# Editing a minibinder against ribosomal protein mL53

The target is large ribosomal subunit protein mL53 from Harpellales.

Target sequence: MLKQVKKVIVELTPFKKSSVSSRVFLNRLMTKHNLAVNPNCNIKINTDHPHNLPPTLLIEFKNGQLMNLNPTKHSGDELYTSVYKIGTIISKN

Starting binder: DDDFDDDELEEDLNFFLNLVEQNAKSKDFGKILRRIKIIDEYGPKTDDKKKKKLIERVRRKIIRILKESS

Computed backbone of the complex, before any changes:
């Protein structure tokens, strides 16, 4: 499922509604099950992101693919599903 | 549109607690102090008693974690 994710970089502003989807995404991603399946995944969460800048979400897969998602345009569940789908496709190769 | 309802605020505070617990396990006390500062500086400013109590409860818990882990 998320076994193919190599690196996740999240820049978010706490207590701001534009970052809610990023928080929901991280809560789904950082479950005990997902962390056990992929313990070497490098997850960087920057909460010092300036309040005047939009949040960012970058996913690097083990095959080298980069996925740049816009947290302001999608729910956290939609972001998670998108990453899950790409990881599943990579696993089947 | 920065007005959080009670559920959204609780979720943000719980997210901070999870980060604080991780920082305590890695002994990154500088990050724990920074998370307290972020709550104080950027946390919702409200007259709602319920929200004020929730924020203060979480803030006290973060301080307790810092003291117990240091």
């Amino acid at each position: 499922m998320l076994k193919q994710v190599k690196k996740v970089i999240v820049e978010l502003t706490p207590f701001k509604k534009s970052s809610v989807s990023s928080r929901v995404f991280l809560n789904r991603l950082m479950t005990k099950h997902n962390l056990a399946v992929n313990p070497n995944c490098n997850i960087k969460i920057n909460t010092d992101h300036p309040h005047n800048l939009p949040p960012t979400l970058l996913i690097e897969f083990k095959n080298g693919q980069l996925m740049n998602l816009n947290p302001t345009k999608h729910s956290g569940d939609e972001l998670y599903t998108s990453v899950y789908k790409i990881g599943t496709i990579i696993s089947k190769n | 549109d920065d007005d959080f309802d009670d559920d959204e605020l609780e979720e943000d505070l719980n997210f901070f607690l999870n980060l604080v617990e991780q920082n305590a396990k890695s002994k990154d006390f500088g990050k724990i102090l920074r998370r307290i500062k972020i709550i104080d500086e950027y946390g919702p400013k409200t007259d709602d008693k319920k929200k004020k109590k929730l924020i203060e409860r979480v803030r006290r818990k973060i301080i307790r974690i810092l003291k117990e882990s240091s």

Every structure and binding outcome here is a computed prediction, and none has been measured in an experiment.

## Alanine in place of Phe4, proline in place of Lys49

What's the binding verdict on these edits? Unfavorable: predicted binding weakens, so the starting design remains the baseline. Neither design is placed reliably on the target, leaving no contacts to compare. Position 4 is in the binder's opening loop and position 49 in its third helix, which proline could disrupt.

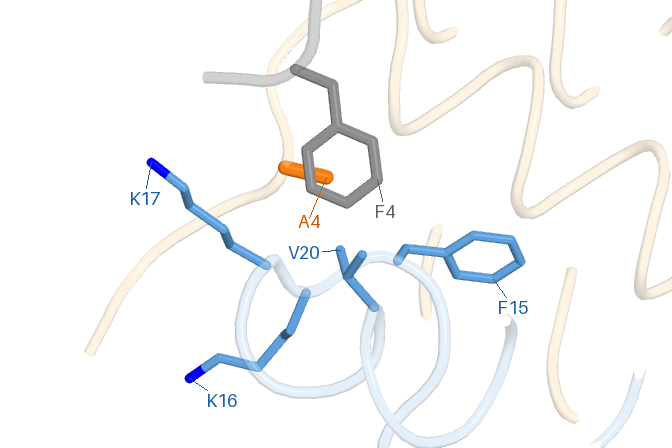
Alanine in place of binder Phe4, with the old side chain gray, the new one orange, and target Phe15, Lys16, Lys17 and Val20 blue. In every panel, a dashed line is a polar contact in that particular model; a bond that most other predictions lack is treated as absent in the text.

## Asparagine in place of Asp3, valine in place of Leu19 and Tyr42

How does this candidate compare with the baseline? It is predicted to underperform and is dropped. Its placement is too uncertain for contacts to explain why. Besides removing a loop charge, the edits put smaller, less helix-friendly side chains into the binder's first two helices.

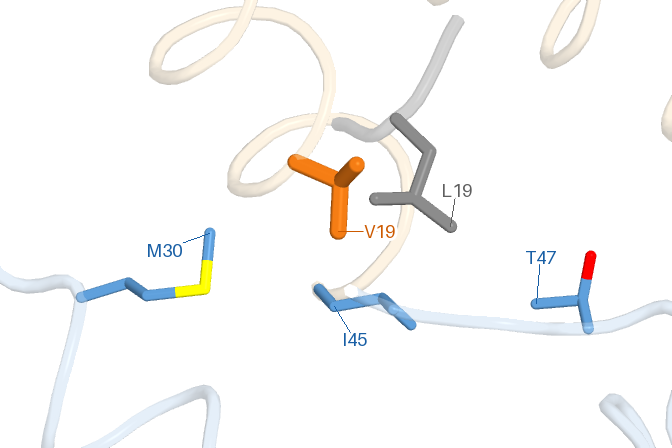
Valine in place of binder Leu19, with target Met30, Ile45 and Thr47.

## Tryptophan in place of Phe16, lysine in place of Pro44

Does the binder bind better with this pair? No, the prediction is about the same, and the baseline stays. A larger ring in the first helix and the removal of a proline from the second still yield no dependable binding position.

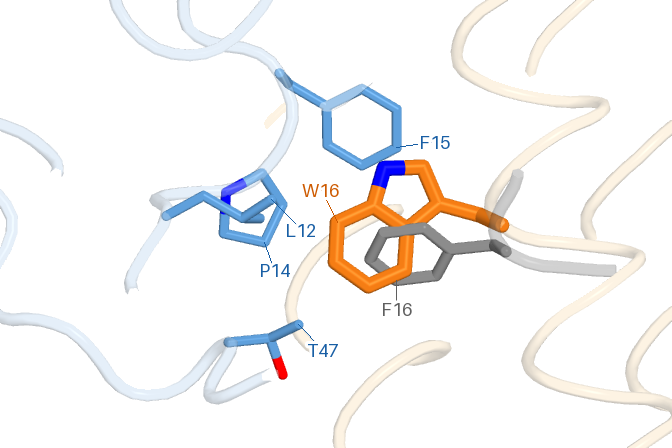
Tryptophan in place of binder Phe16, with target Leu12, Pro14, Phe15 and Thr47.

## Histidine in place of Glu11, alanine in place of Arg34

Do these edits gain affinity? No, predicted affinity falls, and both are discarded. The binder's first helix loses a negative charge and its second a positive one, but the complex is too poorly defined to show which matters.

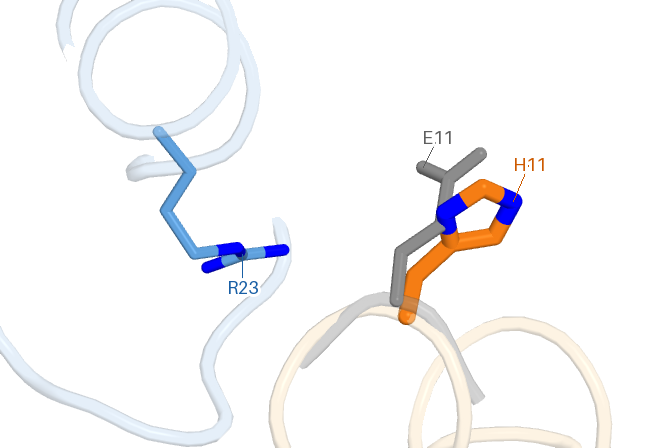
Histidine in place of binder Glu11, with target Arg23.

## Alanine in place of Asp2, lysine in place of Leu9, valine in place of Ile39

What's the verdict on this trio? Modelled binding is weaker, so the starting design stands. The edits neutralize a loop residue, charge a hydrophobic position in the first helix and shorten a side chain in the second. No trustworthy contacts separate their effects.

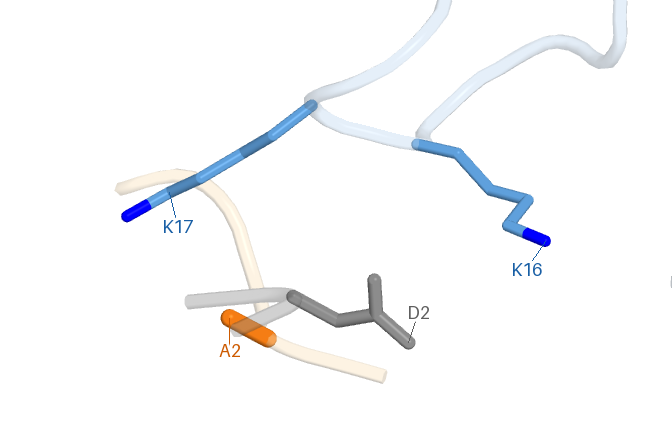
Alanine in place of binder Asp2, with target Lys16 and Lys17.

## Serine in place of Asp1, aspartate in place of Glu8, arginine in place of Asn18

How does this candidate fare against the baseline? It is predicted to outperform it and becomes the new baseline.

The binder now takes a defined position. On its first helix, Asp8 forms salt bridges with target Lys17 and Arg23, while Arg18 lies against target Met30 and hydrogen-bonds to its backbone. Binder Ser1 has no consistent partner. The two helix edits plausibly anchor separate parts of the site, though neither is tested alone.

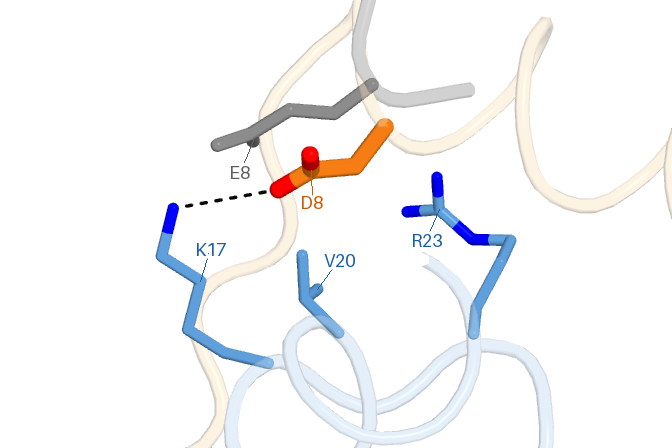
Aspartate in place of binder Glu8, with target Lys17, Val20 and Arg23.

## Lysine in place of Arg18, alanine in place of Lys37, valine in place of Ile38

Is binding better with these edits? No, it is predicted to be worse, and none is kept.

Binder Lys18 loses arginine's hold on target Met30 and only grazes target Asn27. In the second helix, position 38 trades target Thr47 for Phe15, and position 37 stays without a steady contact. Lysine lacks arginine's broad, flat hydrogen-bonding group, which may contribute to the decline.

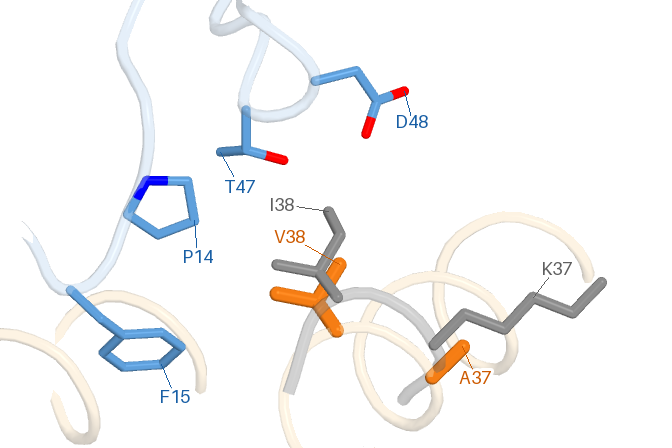
Valine in place of binder Ile38 and alanine in place of Lys37, with target Pro14, Phe15, Thr47 and Asp48.

## Glutamine in place of Asp12, asparagine in place of Leu19

Does this pair raise affinity? No, predicted affinity drops sharply, and the baseline holds.

Binder Asp12 has a salt bridge to target Arg23 and a hydrogen bond to the backbone of target Phe15, and rests against both residues. Binder Leu19 brushes target Ile45 and Thr47. With the edits, reliable placement disappears. Neutral glutamine cannot keep the salt bridge, a likely cost, although asparagine may also weaken the first helix.

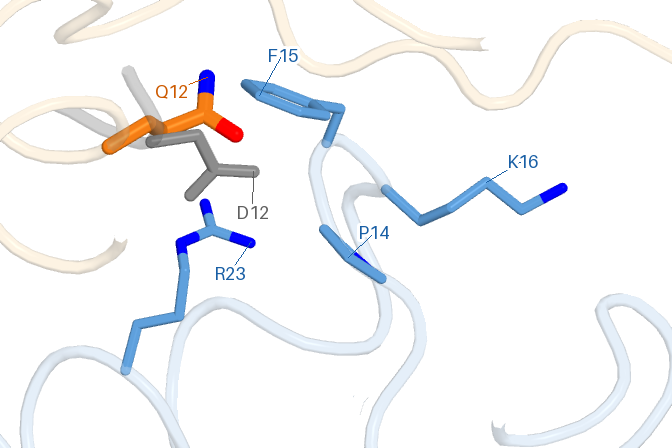
Glutamine in place of binder Asp12, with target Pro14, Phe15, Lys16 and Arg23.

## Arginine in place of Leu9, leucine in place of Ile38

What's the binding verdict here? Unfavorable: binding is expected to weaken, so both edits are dropped.

In the baseline, Leu9 meets target Phe15 and Ile38 meets target Thr47, whereas the candidate has no settled position. A charge may suit that hydrophobic contact at position 9 poorly, but the altered branching at 38 could also matter.

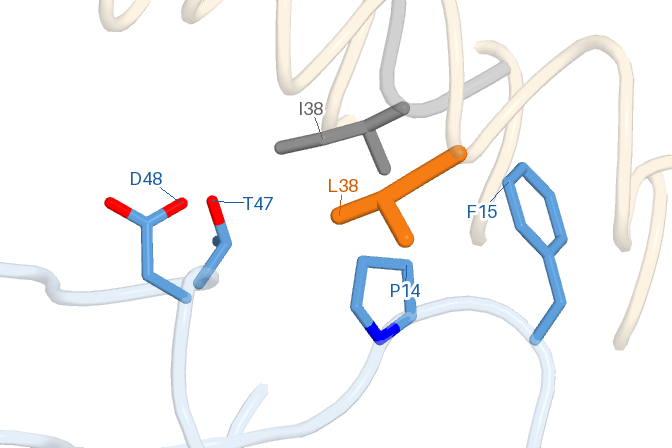
Leucine in place of binder Ile38, with target Pro14, Phe15, Thr47 and Asp48.

## Phenylalanine in place of Leu13, glutamate in place of Tyr42

How does this pair compare with the baseline? It is predicted to do far worse and is set aside.

Before the edits, binder Leu13 touches target Phe15 and binder Tyr42 touches target His51. Afterward the arrangement is uncertain. Crowding at 13, or exchanging an aromatic surface for a charge at 42, could be responsible.

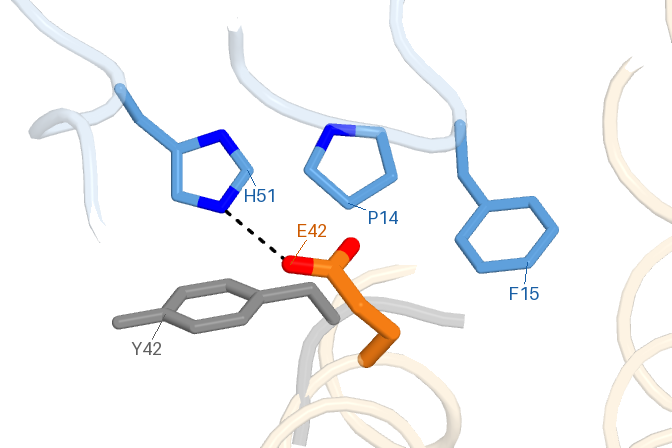
Glutamate in place of binder Tyr42, with target Pro14, Phe15 and His51.

## Glycine in place of Asp2, leucine in place of Phe16

Does the binder do better with these edits? Yes, predicted binding improves, and both carry forward.

Binder Phe16 contacts target Pro14, while Leu16 reaches both Pro14 and Phe15. The binder's own Phe15 gains contact with target Leu12, and position 2, previously unpartnered, skims target Lys17. Leucine may let the first helix sit more snugly, though glycine's flexibility could share the credit.

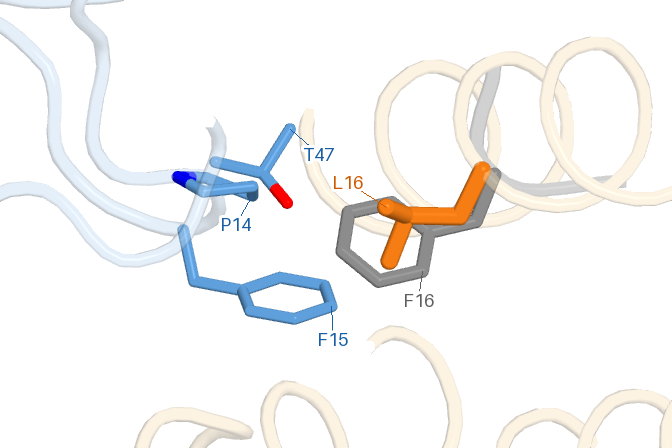
Leucine in place of binder Phe16, with target Pro14, Phe15 and Thr47.

## Tryptophan in place of Asp3, valine in place of Ile39

Is this pair a gain in affinity? No, computed affinity falls steeply, and neither edit stays.

Baseline Asp3 lightly touches target Lys17, and Ile39 sits against target Phe15. The candidate cannot be placed confidently. A bulky ring in the loop or reduced packing from the second helix might explain this.

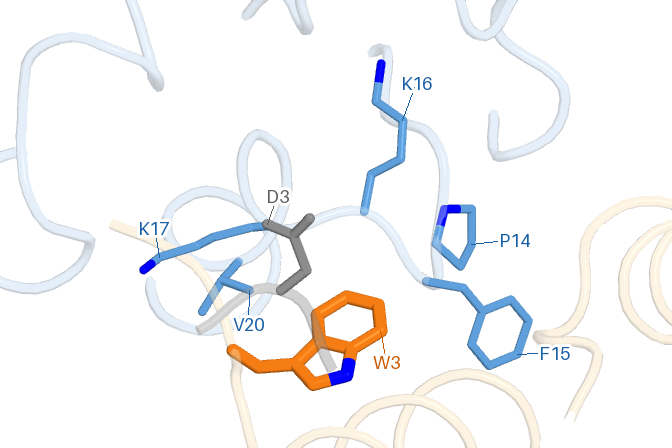
Tryptophan in place of binder Asp3, overlaid on the earlier design's pose, with target Pro14, Phe15, Lys16, Lys17 and Val20.

## Proline in place of Asp3, alanine in place of Phe4

What's the verdict on these loop edits? Favorable: predicted binding is stronger, making this the baseline.

Binder Asp3 gives up its faint contact with target Lys17, and Phe4 its packing against target Phe15 and Lys16. Neither replacement engages steadily, so contacts do not explain the gain. Proline may help shape the loop. Ala4 also appears in the first candidate, which hints that Pro49 is the liability there, although the baselines differ.

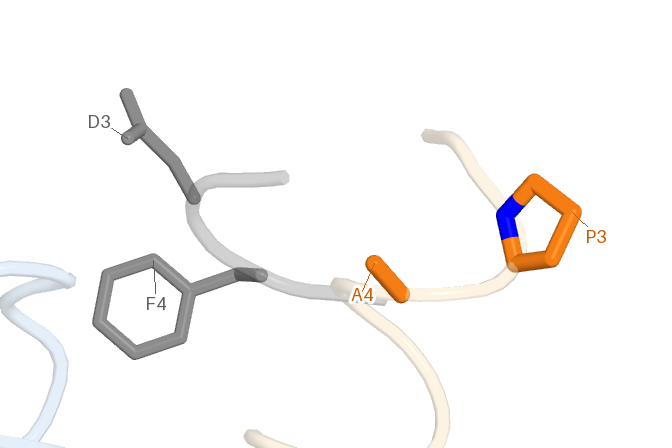
Alanine in place of binder Phe4 and proline in place of Asp3, with the old binder overlaid on the new pose.

## Phenylalanine in place of Leu9, methionine in place of Gln22

How do these edits fare against the baseline? They are predicted to outperform it and are kept.

Binder Phe9 retains the contact with target Phe15, now between two aromatic residues. Met22 settles against target Met30, which glutamine only brushes. Both plausibly improve the first helix's hydrophobic fit.

Elsewhere, binder Ser1 gains a hydrogen bond to the backbone of target Ser18, and Tyr42 shifts from target His51 to Phe15. Binder Arg34 and Ile39 lose their packing against target Asp48 and Phe15, respectively.

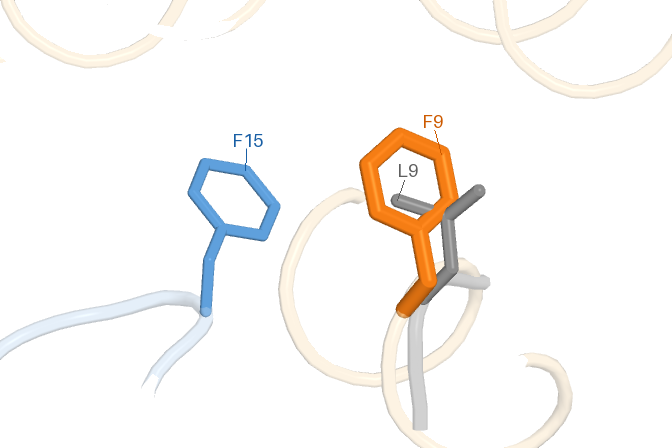
Phenylalanine in place of binder Leu9, with target Phe15.

## Lysine in place of Glu11, valine in place of Ile38, glutamine in place of Leu54

Is binding better with this trio? Yes, it is modelled as better, and all three join the baseline.

Binder position 11 lies against target Arg23 with either charge. Val38 keeps target Pro14 and Thr47 but releases Phe15, and position 54, in the third helix, has no steady target partner either way. Binder Arg18 gains a hydrogen bond to target Asn27, and Arg35 gains one to the backbone of target Ile45. These bonds may underlie the improvement, but no single edit can claim them.

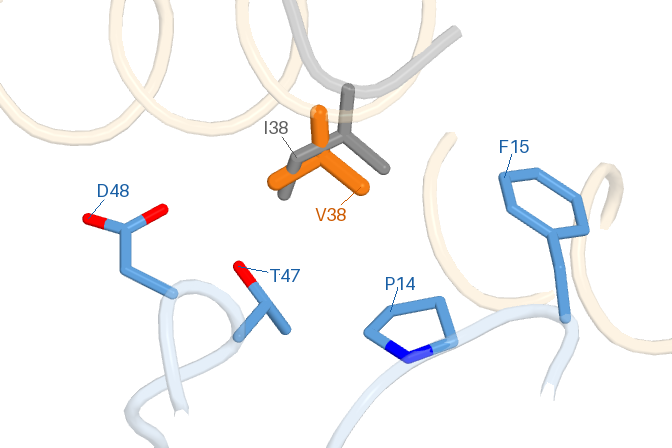
Valine in place of binder Ile38, with target Pro14, Phe15, Thr47 and Asp48.

## Alanine in place of Asn23, lysine in place of Arg34, valine in place of Ile39

Do these edits increase affinity? No, they reduce predicted affinity and are discarded.

Binder Arg34 forms a salt bridge with target Asp48, which lysine hardly reaches. Positions 23 and 39 lack steady target contacts before and after. Binder Leu16 also loses target Thr47, and Arg18 its bond to target Asn27. Charge alone may be insufficient at 34, although Val39 is also suspect, since every candidate carrying it fares worse.

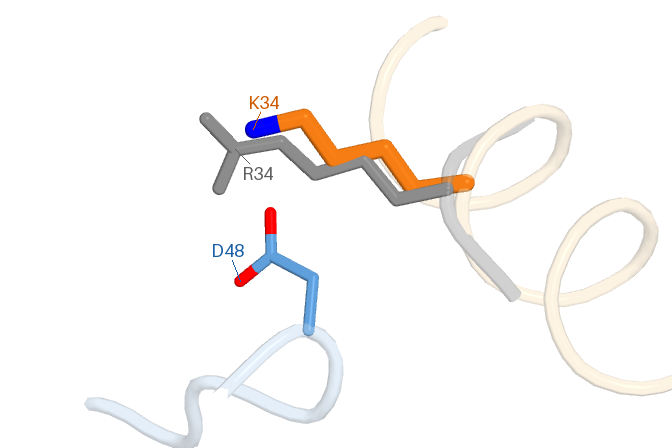
Lysine in place of binder Arg34, with target Asp48.

## Alanine in place of Lys37, phenylalanine in place of Tyr42

What's the verdict on these second-helix edits? Predicted binding is much weaker, so the baseline stays.

Without its hydroxyl, the ring at 42 moves from target Phe15 to Thr13 and His51. Binder Ser1 loses its contacts with target Ser18, and Gly2 its backbone hydrogen bond with target Lys17. The hydroxyl may help orient the interface. Position 37 has no steady target contact in either design, but an indirect effect remains possible.

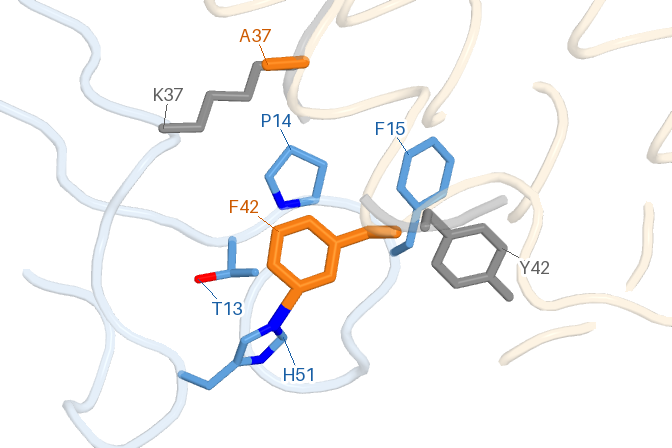
Phenylalanine in place of binder Tyr42 and alanine in place of Lys37, with target Thr13, Pro14, Phe15 and His51.

## What the predictions favor

The best design is the baseline completed by Lys11, Val38 and Gln54. It has a confidently modelled interface and is predicted to bind far better than the start.

Final binder: SGPADDDDFEKDLNFLLRLVEMNAKSKDFGKILRRIKVIDEYGPKTDDKKKKKQIERVRRKIIRILKESS

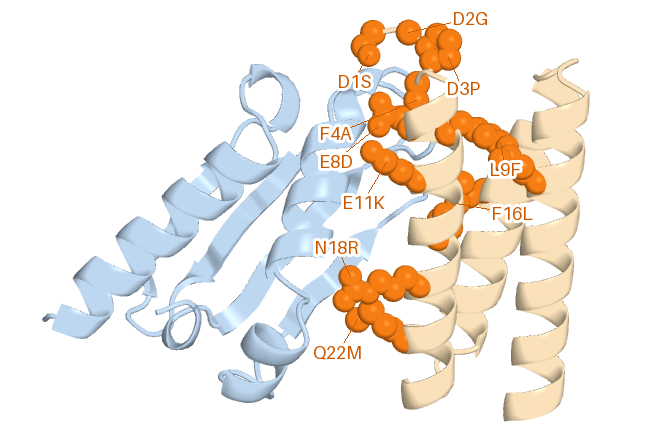
The final complex, with the target pale blue, the binder pale orange and side chains that differ from the start as orange spheres.

The predictions favor surrounding target Pro14 and Phe15 with hydrophobic binder residues: aromatic Phe9 and Tyr42, and aliphatic Leu13, Leu16 and Val38. The binder's Phe15, Leu19 and Met22 extend this surface to target Leu12 and Leu26, Ile45, and Met30, respectively.

Around that core, they favor acidic binder residues at 8 and 12 to pair with target Arg23. Arginines suit 18 for target Asn27 and Met30, 34 for Asp48, and 35 for Ile45 and Thr47. In the binder's opening loop, small Ser1, Gly2 and Ala4 hydrogen-bond to the target backbone.

Because edits always come in groups, the cautions are tentative. The predictions argue against neutralizing binder Asp12, putting a positive charge at 9, adding bulk at 3 or 13, placing proline at 49, or replacing Leu19, Lys37 or Ile39. Even lysine in place of Arg18 or Arg34, or phenylalanine in place of Tyr42, accompanies weaker predicted binding.